# A minibinder on the surface of a Pseudomonas integrase

The surface that this 77-residue minibinder covered on a Pseudomonas integrase had three main parts: a patch of helices rich in nonpolar residues and histidines, a long loop, and a further helix mixing hydrophobic and basic side chains. The binder met them with two helices and a terminal strand.

Target sequence: MALTQQQRDEKRRAKAERLQEEDLRLKARPGTKQALLELMEWAGIEEQGEAMTLMIHHVEALGHHALFRIARHEIEAHRFVARTEPLRLSARKRTGQHLRAICGWADATYSQMIEALIHGIHALGRVHAAKFLTSPRHEISISPRLALAFDRKSMLMIQQDPGDEVISPIAVTR

Starting binder: HSFVDDLFEEAKRRAEEVVALIKETVAQLEDVFDRLETAGGGERARLEARLDELLTRMYHYVKELDRIPGQTEVKVN

The predicted pose of the binder on its target:
């Protein structure tokens, strides 16, 4: 099923609006980048931004207790250290919301939080740390007609409730 | 027995339930689309109303899945 040029342009614009991204330029204490790279190796992740995004989403969804068990000591012990290692995260709108939430729970800056998550999760060891970097895939085959109808319905639902965003991509199968 | 294992066990169970609900809703949506190819009159109107209801249901399931730890990517092929 071929889309017209106008339909393709409309789909592109709608996707860009759904995926609003914030470019976060962070700094972390020495050793943080190495811990992140080890986490990525353990989990088989190639993108640093994806690894940080997964850690943010998992910890936010698991709640205050999980955050405090994993990161509170790291935040308090290293609140005022020199942060010289650059980290960059392109955060979708939802990721930014989650990051702001967990920062609020622990009274931490973005840099303090990302640093604490990396070190706190790394300290759990390879097997347990990997759970925070796992992105299980559930392939759901849908037709192009269903994908188009669902995209349209989702846009209408968001307009009716602006705080209600659907960010997950939908798989299309022929 | 790790607290990490406990934290993720409920989330995994719930994610699998929501994915199953999405797959069931997709199957019903594809069936409605197939029936709409030949429907007319009142049957068409009823199918269009059911289509809208199922799409709304799918939206809420996808939104729920997005909030579960270990968020699942749903691929369109």
């Amino acid at each position: 099923m071929a889309l017209t040029q106008q339909q393709r342009d409309e789909k592109r614009r709608a996707k860009a609006e759904r995926l609003q991204e914030e470019d976060l330029r962070l700094k972390a204490r020495p050793g943080t980048k190495q811990a992140l790279l080890e986490l990525m190796e353990w989990a088989g992740i190639e993108e640093q931004g994806e690894a940080m995004t997964l850690m943010i989403h998992h910890v936010e969804a698991l709640g205050h207790h999980a955050l405090f068990r994993i990161a509170r000591h790291e935040i308090e012990a290293h609140r005022f250290v020199a942060r010289t290692e650059p980290l960059r995260l392109s955060a979708r709108k939802r990721t930014g919301q989650h990051l702001r939430a967990i920062c609020g729970w622990a009274d931490a800056t973005y840099s303090q939080m990302i640093e604490a998550l990396i070190h706190g999760i790394h300290a759990l060891g390879r097997v347990h740390a990997a759970k925070f970097l796992t992105s299980p895939r559930h392939e759901i085959s849908i037709s192009p007609r269903l994908a188009l109808a669902f995209d349209r319905k989702s846009m209408l639902m968001i307009q009716q409730d602006p705080g209600d965003e659907v960010i997950s991509p939908i798989a299309v199968t022929r | 027995h790790s607290f990490v294992d406990d934290l993720f066990e409920e989330a995994k169970r719930r994610a699998e339930e929501v994915v199953a609900l999405i797959k069931e809703t997709v199957a019903q949506l594809e069936d409605v689309f197939d029936r709409l190819e030949t429907a007319g009159g009142g049957e068409r109107a009823r199918l269009e109303a059911r289509l809208d209801e199922l799409l709304t249901r799918m939206y809420h399931y996808v939104k729920e899945l997005d909030r579960i730890p270990g968020q699942t990517e749903v691929k369109v092929n």

All structures and outcomes described here came from computation, and none was measured in the laboratory. Each variant added three substitutions to the running best, initially the starting binder, so explanations involving any single residue are inferences.

## The long loop and its neighbours

With V19M, E30N and L55E, the modelled interface deteriorated. In the binder's first helix, Glu30 had hydrogen-bonded to target Ser143 and formed a salt bridge with Arg145, whereas the shorter, neutral asparagine hardly reached either. In the second helix, Glu55 lost leucine's packing against target Ala149 and Phe150. Either loss could have mattered.

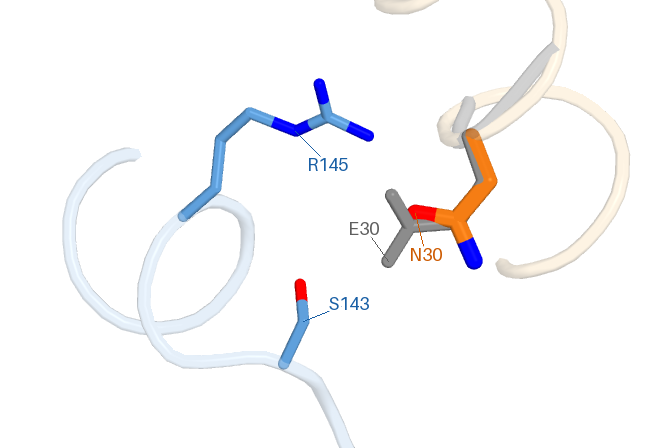
E30N beside target Ser143 and Arg145, with the old side chain gray, the new one orange and target residues blue. Each close-up shows one of several predicted models, with close polar atoms joined by dashes; a bond that most other predictions lack is treated as absent in the text.

K23R, Q71F and E73S left the modelled interface essentially unchanged and were not kept. Binder Arg23 added a hydrogen bond to the backbone of target Glu139, while Ser73 traded a salt bridge to target Arg137 for a hydrogen bond, perhaps offsetting the gain. Binder Phe71 only grazed the surface.

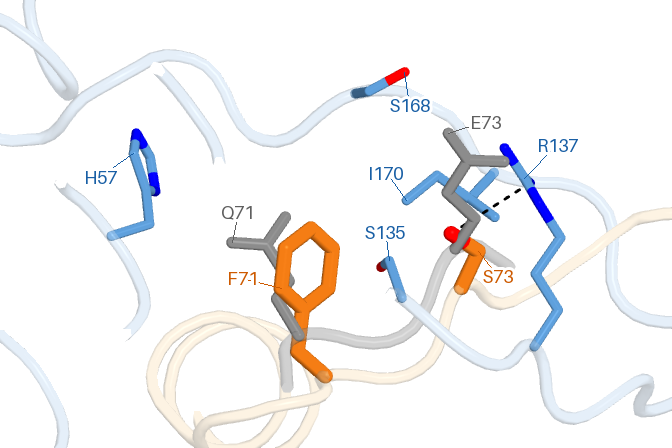
E73S and Q71F with target Ser135, Arg137 and Ser168.

F33L, T72V and K75L made no appreciable difference to the modelled interface. On the binder strand, Val72 gained backbone hydrogen bonds, and Leu75 exchanged lysine's position near the like-charged target Arg137 for packing on Ile140, Ile142, Phe150 and Ile170. These apparently favorable contacts did not explain the flat result, and the starting binder stayed.

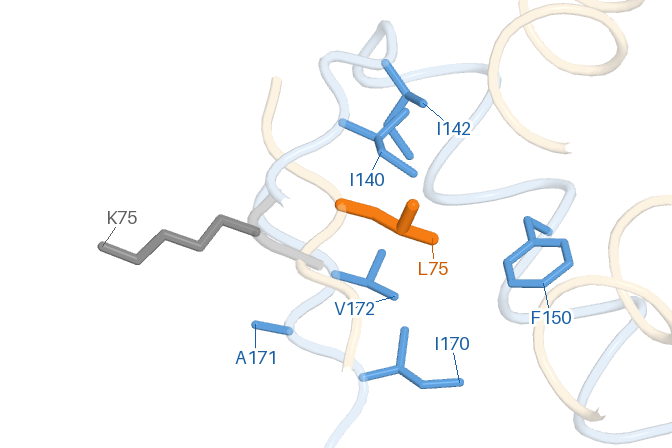
K75L with target Ile140, Ile142, Phe150 and Ile170.

After D66R, R67I and E73L, the modelled interface improved, and this variant became the running best. At the end of the binder's second helix, Arg66 gave up aspartate's salt bridge to target Arg94 and packed on Ala61, while Ile67 removed a positive charge near that same arginine. Binder Leu73 packed against target Arg137 in place of a salt bridge. New packing by binder Leu65 on target His138, and binder Ile68 on target Leu54, may have helped outweigh the lost ion pairs.

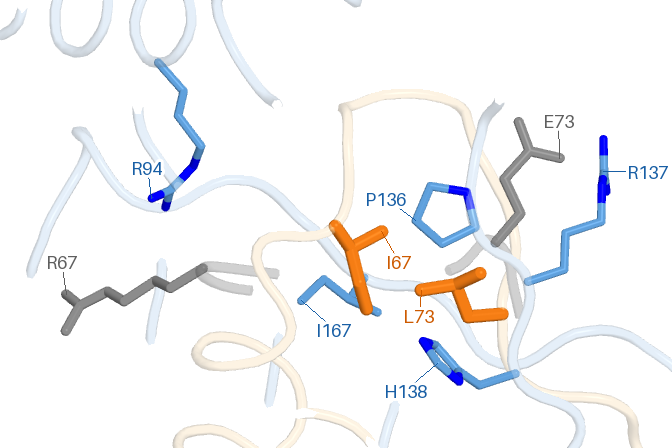
E73L and R67I with target Arg94, Arg137 and His138.

## The helical patch and the binder strand

The variant carrying L7Y, K23R and Q71F made the modelled interface deteriorate sharply. In the first helix, Tyr7 kept leucine's contact with target Ala66 and added Leu62 and His65. In the binder's loop, however, Phe71 lost glutamine's hydrogen bond to target Ser135, and the recently gained packing of binder Leu65, Ile68 and Leu73 disappeared. Disruption around this loop was a plausible cause.

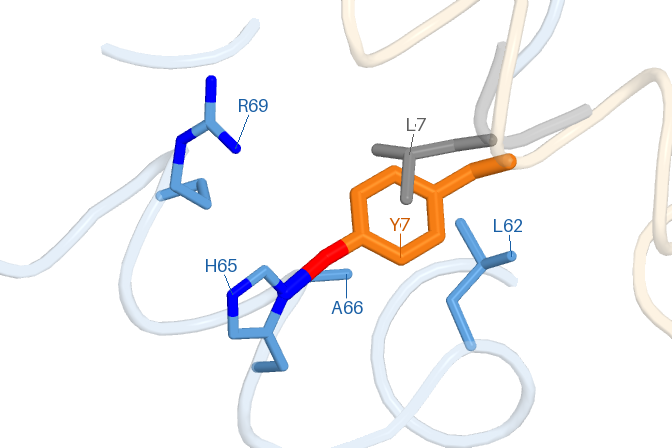
L7Y with target Leu62, His65 and Ala66.

F3L, A11R and Y59F also caused the modelled interface to deteriorate. Binder Phe3 had spanned target Arg69, Ile70 and Leu124, but the smaller leucine held only Arg69. In the second helix, Phe59 still packed broadly yet lacked the hydroxyl that had bonded to target Asp164. A new contact between binder Arg11 and target Ala61 apparently did not compensate.

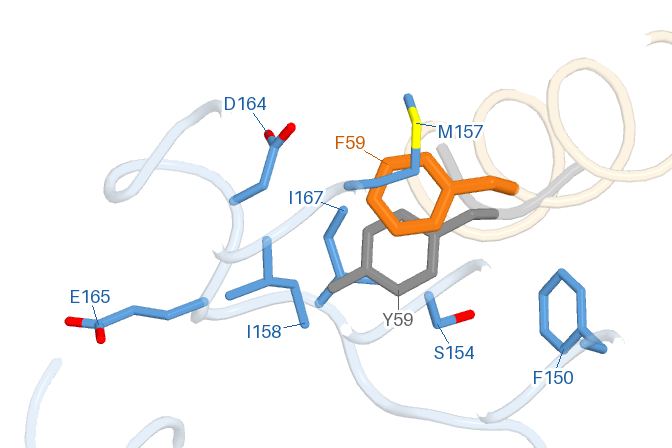
Y59F with target Ser154, Met157 and Asp164.

When V26Y, D34M and K75H were introduced, the modelled interface deteriorated. Binder Met34 forfeited a salt bridge to target Arg145, and binder His75 replaced one to target Glu139 with a hydrogen bond. Binder Tyr26 bonded to the backbone of target Ser143, but binder Glu30 ceased to. Weaker charge pairing may have been responsible.

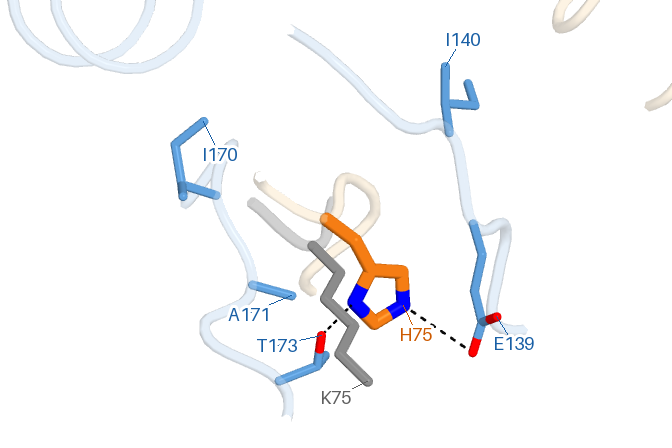
K75H with target Glu139, Ile140 and Thr173.

F3I, V62M and L65F brought a large deterioration of the modelled interface. Like leucine, binder Ile3 retained only target Arg69, and neighbouring binder residues lost contact with target Leu124 and His128. In the second helix, the bulkier Met62 and Phe65 found no new partners and may have contributed to an accompanying shift in the binder's placement.

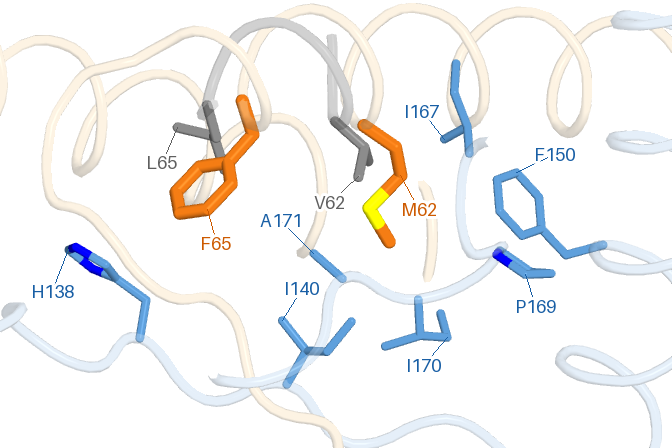
V62M and L65F with target His138, Phe150 and Ile167.

With D5Q, L7F and H60D, the modelled interface deteriorated markedly. Binder Asp5 had a hydrogen bond to target His128 and a salt bridge to Lys131, whereas neutral glutamine made only a hydrogen bond to the lysine. This loss may have outweighed the broader packing of binder Phe7. Binder position 60 had little contact in either form.

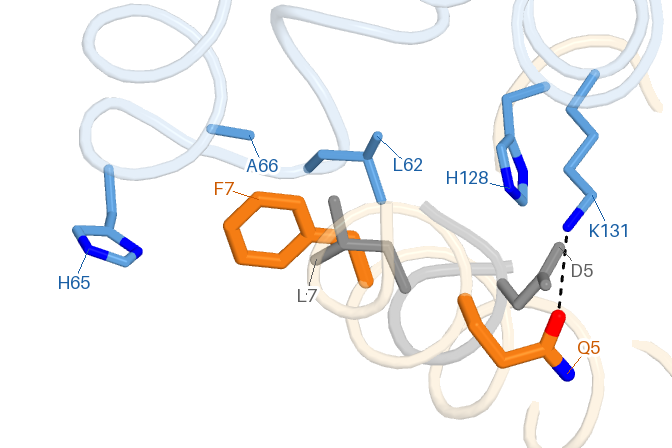
L7F and D5Q with target Leu62, Ala66, His128 and Lys131.

L7Y, I67R and K75L improved the modelled interface and were carried forward as the new running best. Binder Tyr7 now hydrogen-bonded to target His58 and packed on His58, Ala61 and Leu62. Binder Leu75 exchanged a salt bridge with target Glu139 for hydrophobic contact with Ile142 and Phe150. Binder Arg67 returned and packed against target Arg94 despite their like charges. Since L7Y and K75L had each appeared in a discarded variant, their value probably depended on the surrounding sequence.

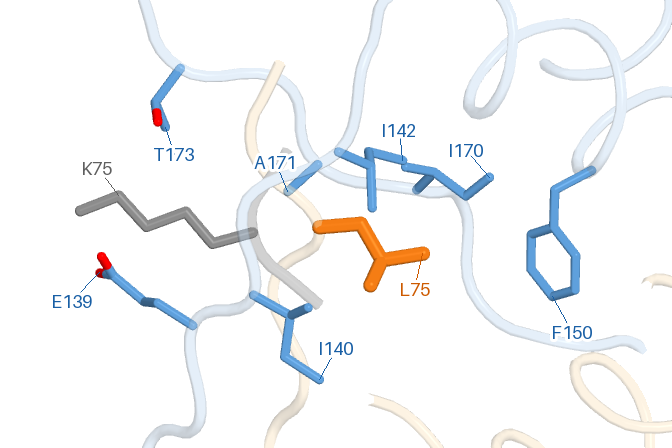
K75L with target Glu139, Ile142 and Phe150.

## The binder's connecting loop

Following T56K, R67K and P69F, the modelled interface deteriorated greatly. Binder Lys56 lost threonine's hydrogen bond to target Lys153 and put a positive charge beside it, while binder Lys67 made no lasting contact. In the loop, Phe69 lay against target His58 and Leu62, possibly competing with binder Tyr7, which lost its hydrogen bond there.

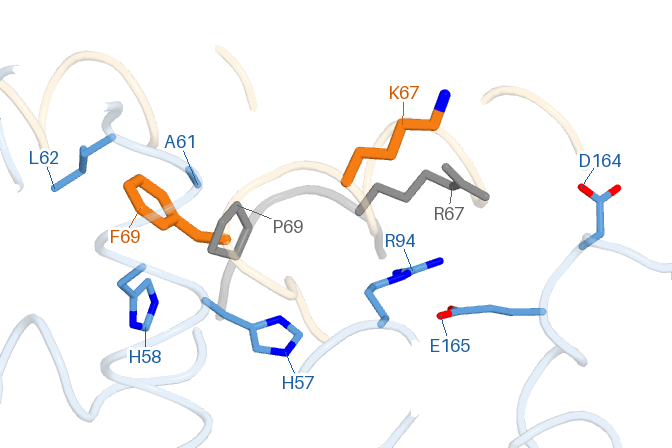
P69F and R67K with target His58, Leu62 and Arg94.

V4Y, L65Y and G70S likewise made the modelled interface deteriorate steeply. Binder Tyr4 spread across the helical patch, and binder Tyr65 added a hydrogen bond to target His138. Yet binder Asp5 lost its bond to target His128, and Ser70 exchanged glycine's backbone bond to target Ser135 for a bond to His58. The larger side chains may have disturbed the existing fit.

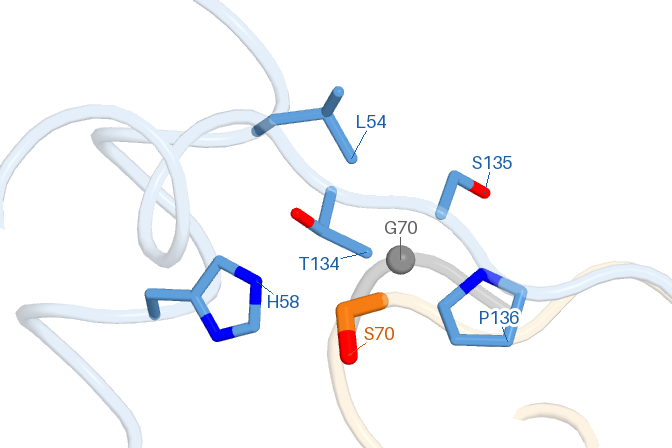
G70S with target His58 and Ser135.

## Side chains along the two binder helices

A severe deterioration of the modelled interface

The substitutions F8A, Y59I and N77L led to a severe deterioration of the modelled interface. Alanine could not replace the ring of binder Phe8 against target His58, Lys131 and Phe132. Binder Ile59 packed but could not hydrogen-bond to target Asp164, and the terminal Leu77 largely withdrew from the surface. Losses at three separate sites probably added up.

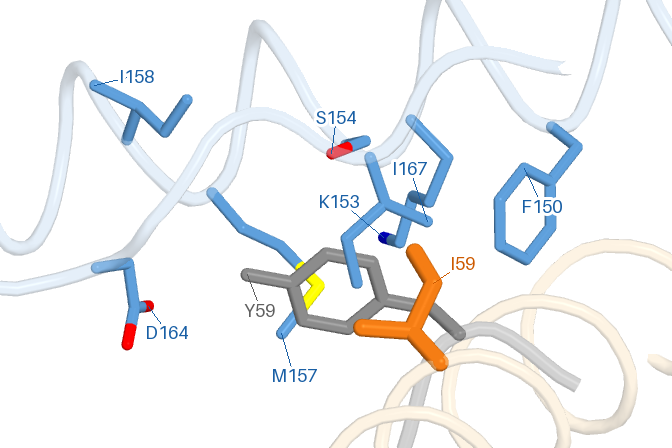
Y59I with target Phe150, Met157 and Asp164.

With L29V, F33Q and V76N, the modelled interface deteriorated. Binder Val29 kept its packing, and Asn76 kept the strand's backbone bonds while adding one to target Glu139 through hydrogen bonding. Binder Gln33 bonded to target Arg145, but binder Glu30 lost its salt bridge there and a hydrogen bond to target Ser143, suggesting that new polar contacts had displaced more useful ones.

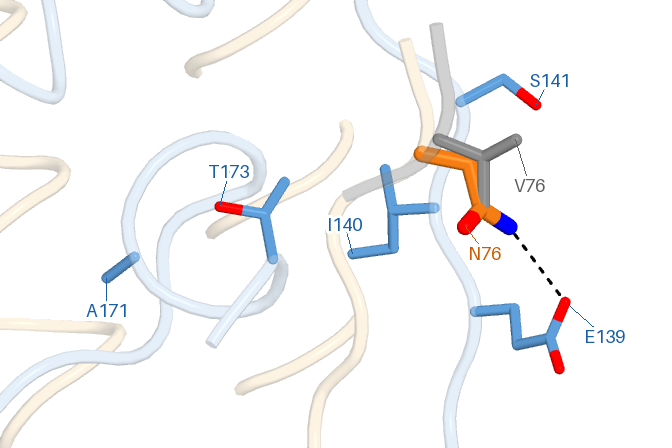
V76N with target Glu139 and Ile140.

H1Y, F3R and Q71S caused the modelled interface to deteriorate. Binder Phe3 had by then settled among target Leu62, Ala66, Arg69 and Ile70. Arginine made no stable contact, plausibly because this site was largely nonpolar and already bore a positive charge. Binder Tyr1 lost contact with target His128, and binder Ser71 lost a hydrogen bond to target His138.

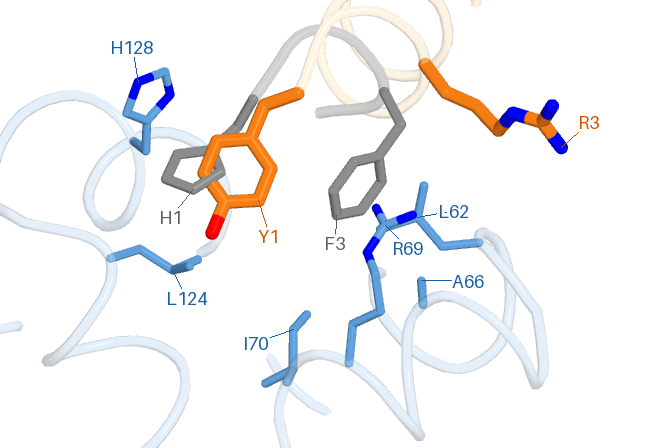
F3R and H1Y with target Arg69, Ile70, Leu124 and His128.

Under Y59Q, P69A and Q71S, the modelled interface deteriorated strongly. Binder Gln59 merely brushed the target, losing tyrosine's packing on target Ser154, Met157 and Ile167 and its hydrogen bond to Asp164. Binder Ala69 replaced proline's packing with a backbone bond to target His58, while binder positions 7 and 71 lost their hydrogen bonds. Both sites probably contributed.

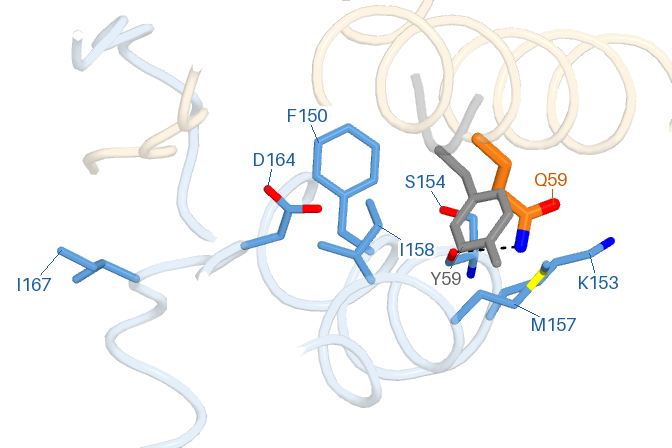
Y59Q with target Ser154, Met157, Asp164 and Ile167.

## The interface as a whole

The best design overall carried L7Y, D66R, E73L and K75L, with position 67 back at arginine. Its modelled interface was confidently predicted and greatly improved over the start.

Final binder: HSFVDDYFEEAKRRAEEVVALIKETVAQLEDVFDRLETAGGGERARLEARLDELLTRMYHYVKELRRIPGQTLVLVN

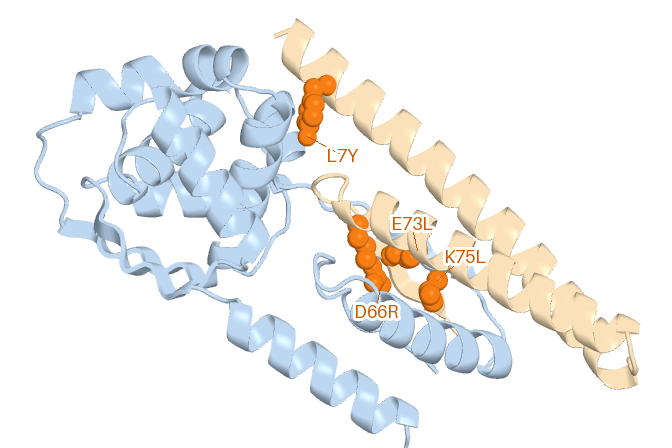
The final complex, with the target pale blue, the binder pale orange and side chains differing from the start as orange spheres.

The predictions favored aromatic binder residues at positions 3, 7 and 8 against the helical patch, with Asp5 paired to target Lys131. They favored acidic binder residues at 30 and 34 facing target Arg145, and tyrosine at 59, which offered both a ring for packing and a hydroxyl for target Asp164. Along the target's long loop, they favored a backbone-paired binder strand with leucines at 73 and 75, preceded by Pro69, Gly70 and Gln71.

Although no substitution was tested alone, the predictions argued against removing the rings at binder positions 3, 8 and 59, neutralizing those acids, or adding bulk to the connecting loop. New contacts often failed to help when established ones were lost alongside them.